Binder mutations at the interface with a Mycobacteriales XRE family regulator

The starting design is a helical minibinder of 94 residues, modelled against an XRE family transcriptional regulator from Mycobacteriales. All structures and binding outcomes here come from computation, and none has been measured.

Target sequence: MPTRPSQNNPERVAQWEHWRRLVGAKIRELRIARDMTQEALALRSGVTRNVLIDVEHGRRGLLYERLFDIADALDVNVAELLP

Starting binder sequence: SMLEETFADLKEMVAAATHRKLADKILNYGEKFYKDALAMLGKSEGVAKFTILFLFQAQELLSKLENDPDADEDELIAELDRMADTLSKFIAKQ

In silico complex, binder last:
């Protein structure tokens, strides 16, 4: 009998939170490797600095189209941002 | 696989939702992109990854609508449509 997923399933919740943290960590890693401040990345990508800080810490998901803006600002293929 | 698990989660959430306009659009897009991602396995690692992200973020949109009485369903649908357009364009480039 298959296990039915639900919004109260701690394993599912942890999985989504982990995914967000990995994306945020990769963005931070690439930004630092390019010697960019969060403000500089925000300016180049059009994502506000406060949003970017939350994204890098895994506290917020990023709008799908904004990932492409961030990848362009970091000069990477957008697929590199995903685990 | 994470693709299969994320799609299963999306289907279950849609089945339980009360806001049917957004939920039905999410399922329609989800089924289309899931099939596209399956067809692209072994050909484009990026398509599977971005499809997983689409399915996850679509669930976040639905969760917001279901839990926030001030959420605007039409605004969330517009966001979903933009996400779908972006993913479609990405897939077309592969």
């Amino acid at each position: 009998m298959p296990t039915r997923p639900s919004q109260n399933n701690p394993e599912r919740v942890a999985q989504w939170e982990h995914w967000r943290r990995l994306v945020g960590a990769k963005i931070r890693e690439l930004r630092i490797a390019r010697d960019m401040t969060q403000e500089a990345l925000a300016l180049r990508s059009g994502v506000t600095r406060n949003v970017l800080i939350d994204v890098e810490h895994g506290r917020r998901g990023l709008l799908y189209e904004r990932l492409f803006d961030i990848a362009d600002a970091l000069d990477v293929n957008v697929a590199e941002l995903l685990p | 696989s994470m693709l299969e698990e994320t799609f299963a989660d999306l289907k279950e959430m849609v089945a339980a939702a009360t806001h049917r306009k957004l939920a039905d659009k999410i399922l329609n897009y989800g089924e289309k992109f899931y099939k596209d991602a399956l067809a692209m396995l072994g050909k484009s690692e990026g398509v599977a990854k971005f499809t997983i992200l689409f399915l996850f973020q679509a669930q976040e949109l639905l969760s917001k609508l279901e839990n926030d009485p001030d959420a605007d369903e039409d605004e969330l649908i517009a966001e979903l449509d933009r996400m779908a357009d972006t993913l479609s364009k990405f897939i077309a480039k592969q």

Binder helices 3 and 4 form most of the interface. Binder Phe50, Leu53, Phe54, Met83, Thr86, Leu87 and Phe90 cover a hydrophobic patch around target Tyr64, Phe68, Val78 and Leu82, while binder Met2, Ile52 and Phe56 meet the target helix bearing Trp16 and Trp19. Salt bridges join binder Asp9, Glu60 and Arg82 to target Arg12, Arg20 and Glu65, respectively. Every mutation is made in the binder and judged against the best design so far.

In round 1, phenylalanine 56 to proline is predicted to weaken binding. The original ring rests against target Trp16, and the mutant cannot be placed reliably. Proline removes that aromatic surface and lacks a backbone amide hydrogen, so it probably also disturbs binder helix 3.

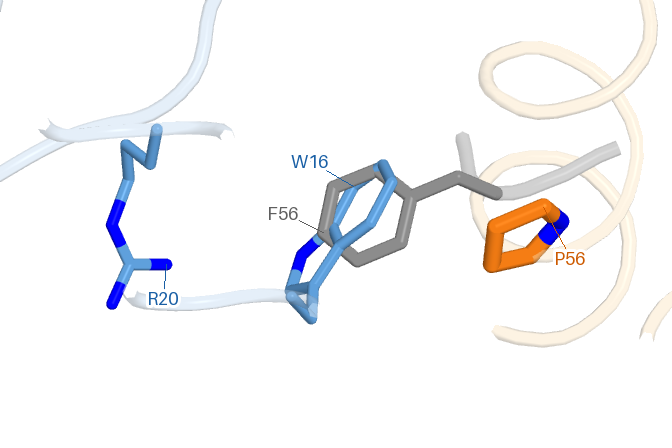
Phenylalanine 56 to proline, with the old side chain in gray, the new one in orange, and target Trp16 and Arg20 in blue. Here and below, any dashes link polar atoms that lie close in one sampled model; the text counts only contacts that most of the models share.

In round 2, threonine 6 to alanine leaves computed binding about the same. Neither side chain at this helix 1 position engages the target consistently. Binder Lys49 gains a contact with target Pro83, without evident benefit.

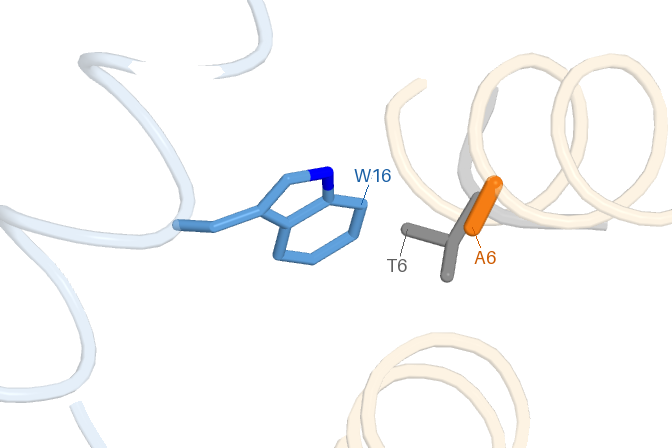
Threonine 6 to alanine, shown with target Trp16.

Round 3, glutamate 79 to methionine, ranks about level with the start. This helix 4 glutamate lies against target Leu63, which methionine only grazes, so the added hydrophobic surface seems to go unused.

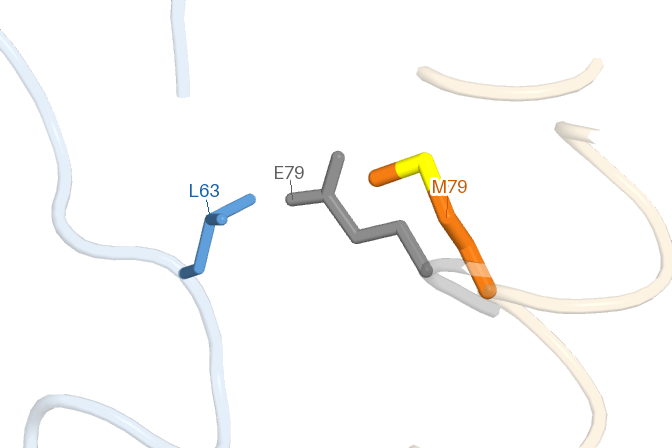
Glutamate 79 to methionine beside target Leu63.

Glutamine 57 to alanine, in round 4, is neither favored nor disfavored by the calculation. Binder helix 3 gives up a hydrogen bond to the backbone of target Leu62, and binder Glu79 loses touch with target Leu63. Both contacts appear dispensable in this setting.

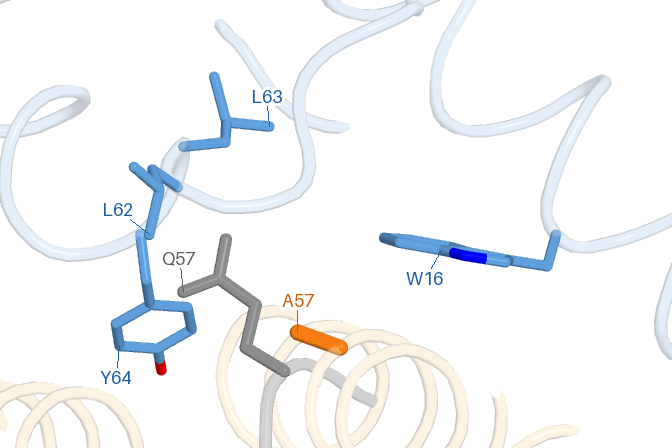
Glutamine 57 to alanine, with target Trp16, Leu62, Leu63 and Tyr64.

In round 5, lysine 49 to valine is predicted to impair binding severely. The lysine extends from helix 3 to lie along target Leu82, whereas the mutant has no dependable bound arrangement. A short, branched side chain may lack the reach and polar tip that suit this end of the target chain.

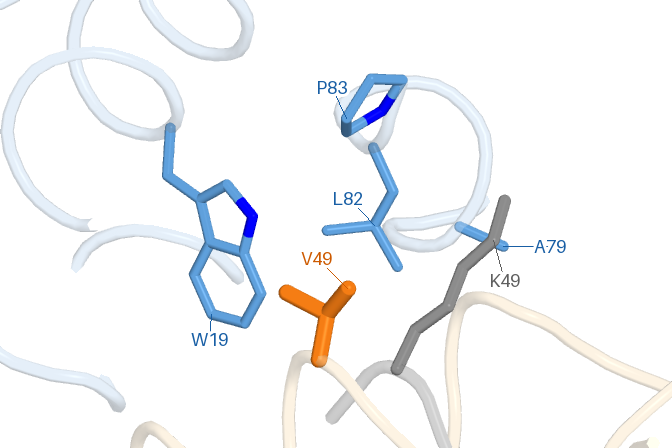
Lysine 49 to valine, with target Trp19, Ala79, Leu82 and Pro83.

Round 6 changes glutamine 59 to serine, and computed binding holds steady. Neither residue keeps a contact with the target from this helix 3 position, so there is apparently little to lose at this stage.

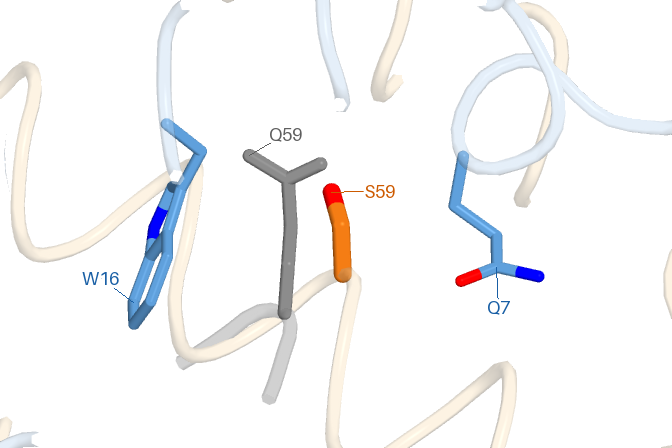
Glutamine 59 to serine, shown with target Gln7 and Trp16.

In round 7, methionine 83 to tyrosine ranks about the same. Both side chains lean from helix 4 onto target Tyr64, although binder Glu79 parts from target Leu63 in the mutant. The aromatic ring seems an adequate substitute for the nonpolar surface of methionine.

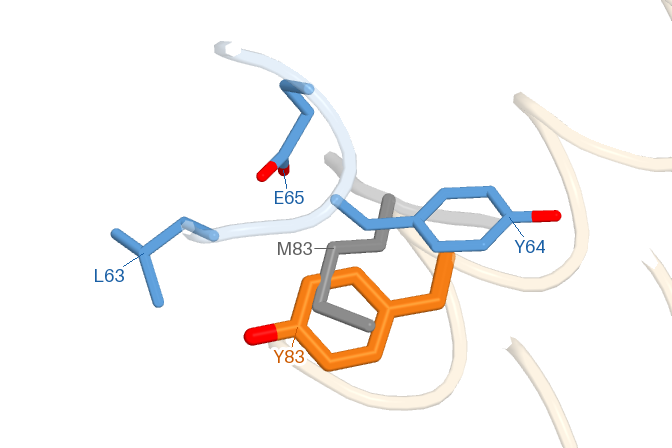
Methionine 83 to tyrosine near target Leu63, Tyr64 and Glu65.

Round 8, glutamate 12 to glutamine, makes little difference to predicted binding. The helix 1 glutamate only brushes target Ser6, and glutamine finds no lasting partner, suggesting that the charge contributes little in this pose. None of the mutations up to this point is carried forward.

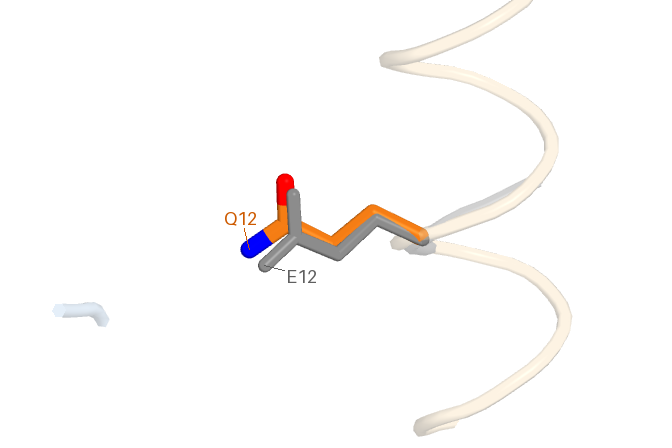
Glutamate 12 to glutamine, with the old binder overlaid on the new pose and no target residue near enough to draw.

In round 9, glutamate 60 to glutamine is predicted to improve binding. This helix 3 position loses its salt bridge to target Arg20 and makes only a glancing contact with target Asn8. Meanwhile, binder Phe56 replaces binder Asp9 in lying against target Arg12. The contacts do not clearly explain the gain, though a neutral amide may cost less to withdraw from water than a carboxylate. The mutation is kept.

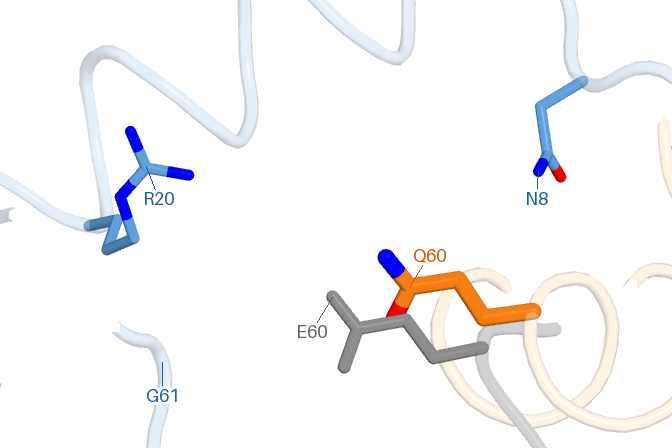
Glutamate 60 to glutamine, with target Asn8, Arg20 and Gly61.

Lysine 49 to histidine, in round 10, ranks far worse. In the best design so far, the lysine touches target Leu82 and donates a hydrogen bond to the backbone of target Pro83. The mutant yields no trustworthy placement and is dropped. Histidine is shorter and mostly uncharged, and probably cannot serve in the same way.

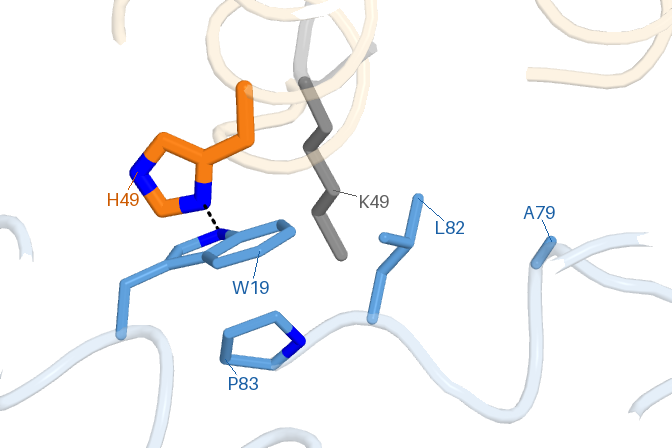
Lysine 49 to histidine, with target Trp19, Ala79, Leu82 and Pro83.

In round 11, phenylalanine 90 to tyrosine is favored by the calculation. The helix 4 ring stays against target Phe68 and Val78, and binder Asp9 again rests on target Arg12. The added hydroxyl has no identified partner, but it may suit the border between the hydrophobic patch and water. Binder Tyr90 is carried forward with Gln60.

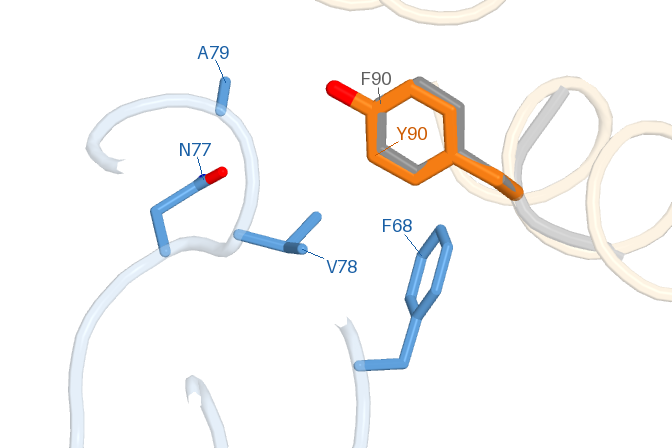
Phenylalanine 90 to tyrosine near target Phe68, Asn77, Val78 and Ala79.

Round 12 changes phenylalanine 50 to methionine, and computed binding goes up sharply. Either residue sits among target Tyr64, Phe68, Val78 and Leu82, with a hydrogen bond from its backbone to that tyrosine. The differences lie elsewhere: binder Met13, Leu53 and Phe56 gain contacts with target Arg12, Trp19 and Gln15, respectively, while binder Met2, Glu5 and Asp9 lose theirs with target Gln15, Arg12 and Asn9. Flexible methionine may fit the patch more easily than a rigid ring, letting binder helix 3 settle along the target. The mutation joins the best design so far.

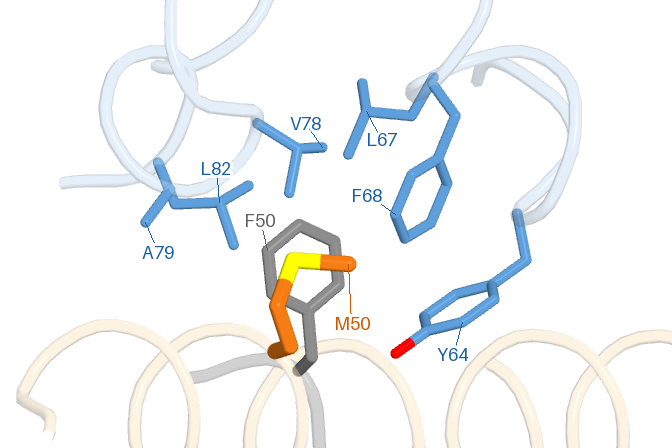
Phenylalanine 50 to methionine among target Tyr64, Leu67, Phe68, Val78, Ala79 and Leu82.

In round 13, methionine 83 to glutamine is disfavored by the calculation. Glutamine still meets target Tyr64, but binder Gln57 no longer does. Since tyrosine is tolerated here in an earlier background, the likely problem is a polar amide where nonpolar surface fits. Methionine stays.

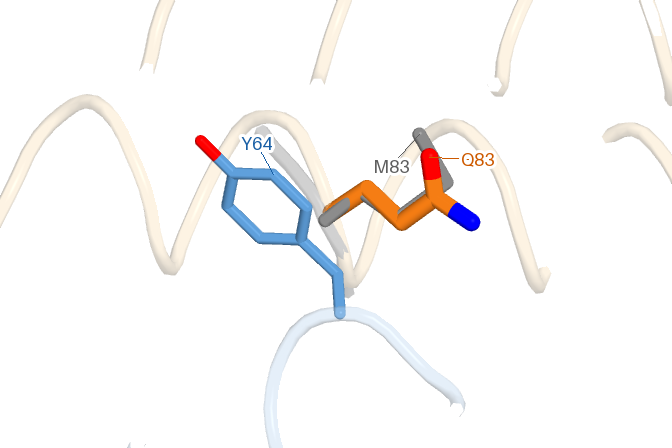
Methionine 83 to glutamine beside target Tyr64.

With methionine 13 to serine in round 14, computed binding goes down. The helix 1 methionine lies along target Arg12, and serine trades that contact for a hydrogen bond. Binder Tyr90 gains a hydrogen bond to target Asn77, while binder Gln59 loses one to target Trp16. Covering the arginine may be worth more than polar bonds for which water competes. The mutation is set aside.

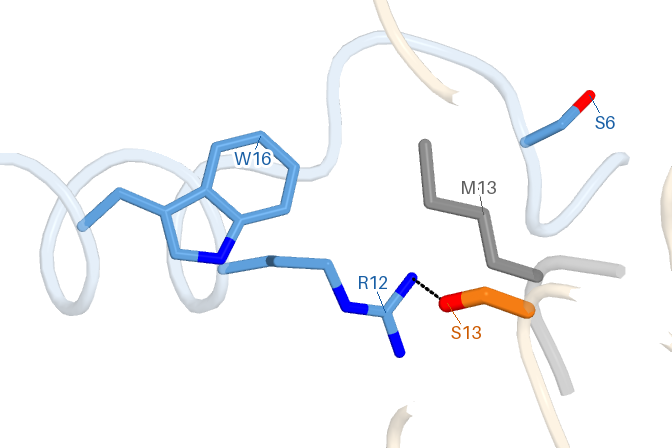
Methionine 13 to serine, with target Ser6, Arg12 and Trp16.

Round 15, glutamate 66 to tyrosine, leaves the ranking essentially unchanged and is not adopted. The helix 3 glutamate skims target Arg4 and Ser6, whereas tyrosine settles against target Gln7. This contact near the beginning of the target chain appears to add little.

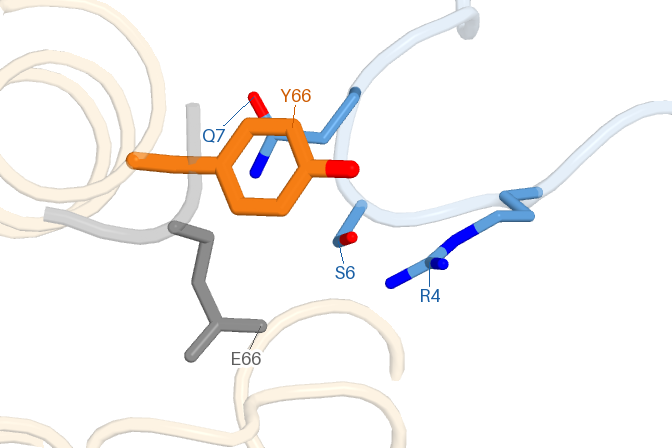
Glutamate 66 to tyrosine near target Arg4, Ser6 and Gln7.

In round 16, glutamate 12 to tryptophan is predicted to weaken binding. The glutamate by now forms a salt bridge with target Arg12, while tryptophan scarcely reaches target Arg4. The binder shifts: its Met2 and Ile52 meet target Trp16 and its Glu5 pairs with target Arg12, but its Met13 leaves that arginine and its Phe56 leaves target Gln15 and Trp19. Given the neutral result for glutamine earlier, bulk and displacement may matter as well as charge. Glutamate is retained.

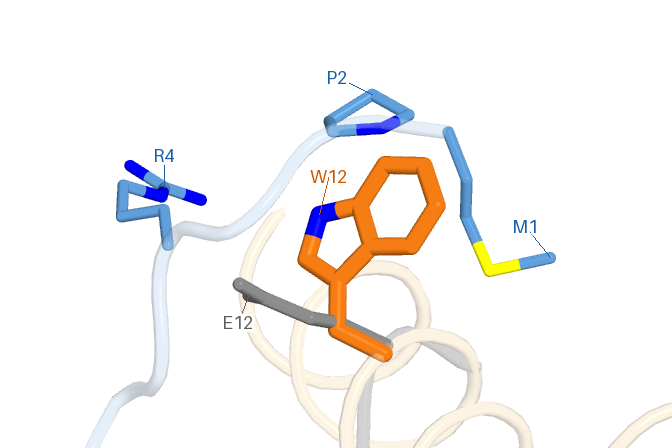
Glutamate 12 to tryptophan, with the old binder overlaid on the new pose and target Met1, Pro2 and Arg4 drawn.

Round 17, glutamine 60 to glutamate, ranks worse. The glutamine now rests on target Trp16, whereas glutamate holds no stable contact and does not recover its original salt bridge. Binder Gln59 also leaves target Trp16 and binder Met13 leaves target Arg12, which new contacts from binder Met2 and Asp9 apparently fail to offset. The result agrees with round 9, and glutamine stays.

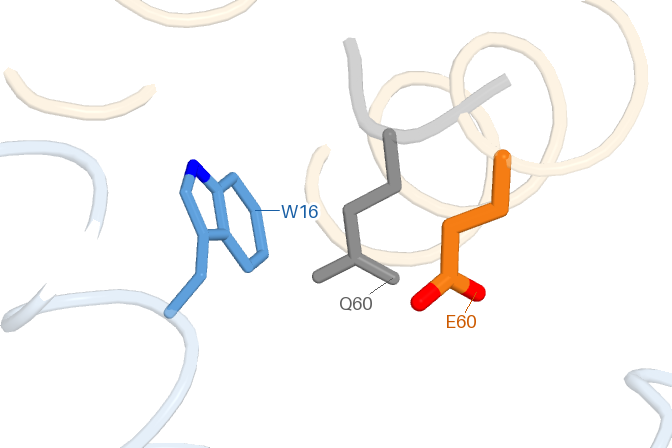
Glutamine 60 to glutamate, shown with target Trp16.

In round 18, lysine 49 to valine is predicted to impair binding. Valine touches target Ala79 and Leu82 but cannot make the hydrogen bonds that lysine donates to the backbone of target Leu82 and Pro83. The penalty is milder than in round 5, perhaps because the rest of the interface now holds the binder in place. Lysine is kept.

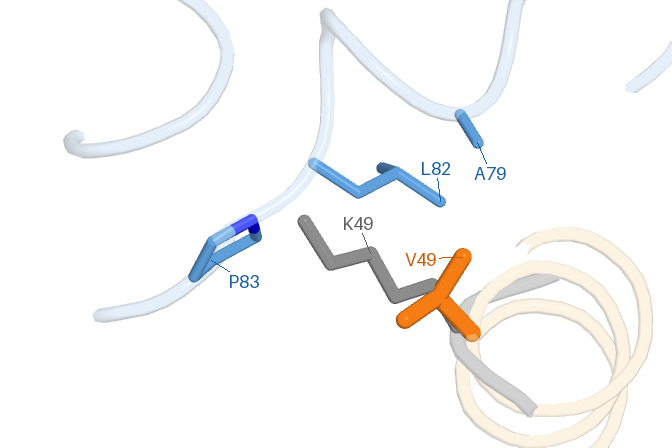
Lysine 49 to valine near target Ala79, Leu82 and Pro83.

The best design overall comes from round 12 and combines glutamate 60 to glutamine, phenylalanine 90 to tyrosine and phenylalanine 50 to methionine. It ranks far better than the start, and its interface is predicted with confidence.

Final binder sequence: SMLEETFADLKEMVAAATHRKLADKILNYGEKFYKDALAMLGKSEGVAKMTILFLFQAQQLLSKLENDPDADEDELIAELDRMADTLSKYIAKQ

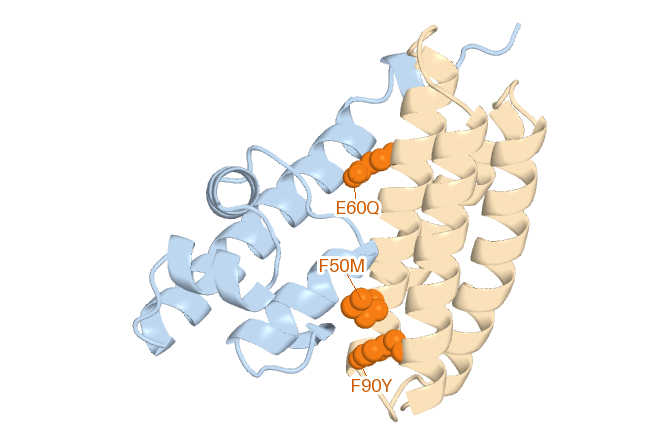
The whole final complex, with the target in pale blue, the binder in pale orange and the side chains that differ from the start as orange spheres.

The predictions favor a binder that covers target Tyr64, Phe68, Val78 and Leu82 with largely nonpolar side chains. On the binder, they prefer flexible methionine to phenylalanine at position 50, tyrosine to phenylalanine at 90, and substantial hydrophobic surface at 83. Binder Leu53, Phe54, Thr86 and Leu87 complete this face and binder Arg82 pairs with target Glu65, though these are untested. Binder position 49 is best served by lysine, whose long chain and charged tip reach the backbone at the end of the target.

Along the target helix bearing Arg12, Trp16 and Trp19, the predictions favor binder Phe56 and a neutral Gln60 against the tryptophan surface, with binder Met13 and Glu12 engaging the arginine. Substitutions at binder positions 6, 57, 59, 66 and 79 matter little in the backgrounds tried. The binder choices to avoid, by these calculations, are valine or histidine at 49, proline at 56, glutamate at 60, glutamine at 83, serine at 13 and tryptophan at 12.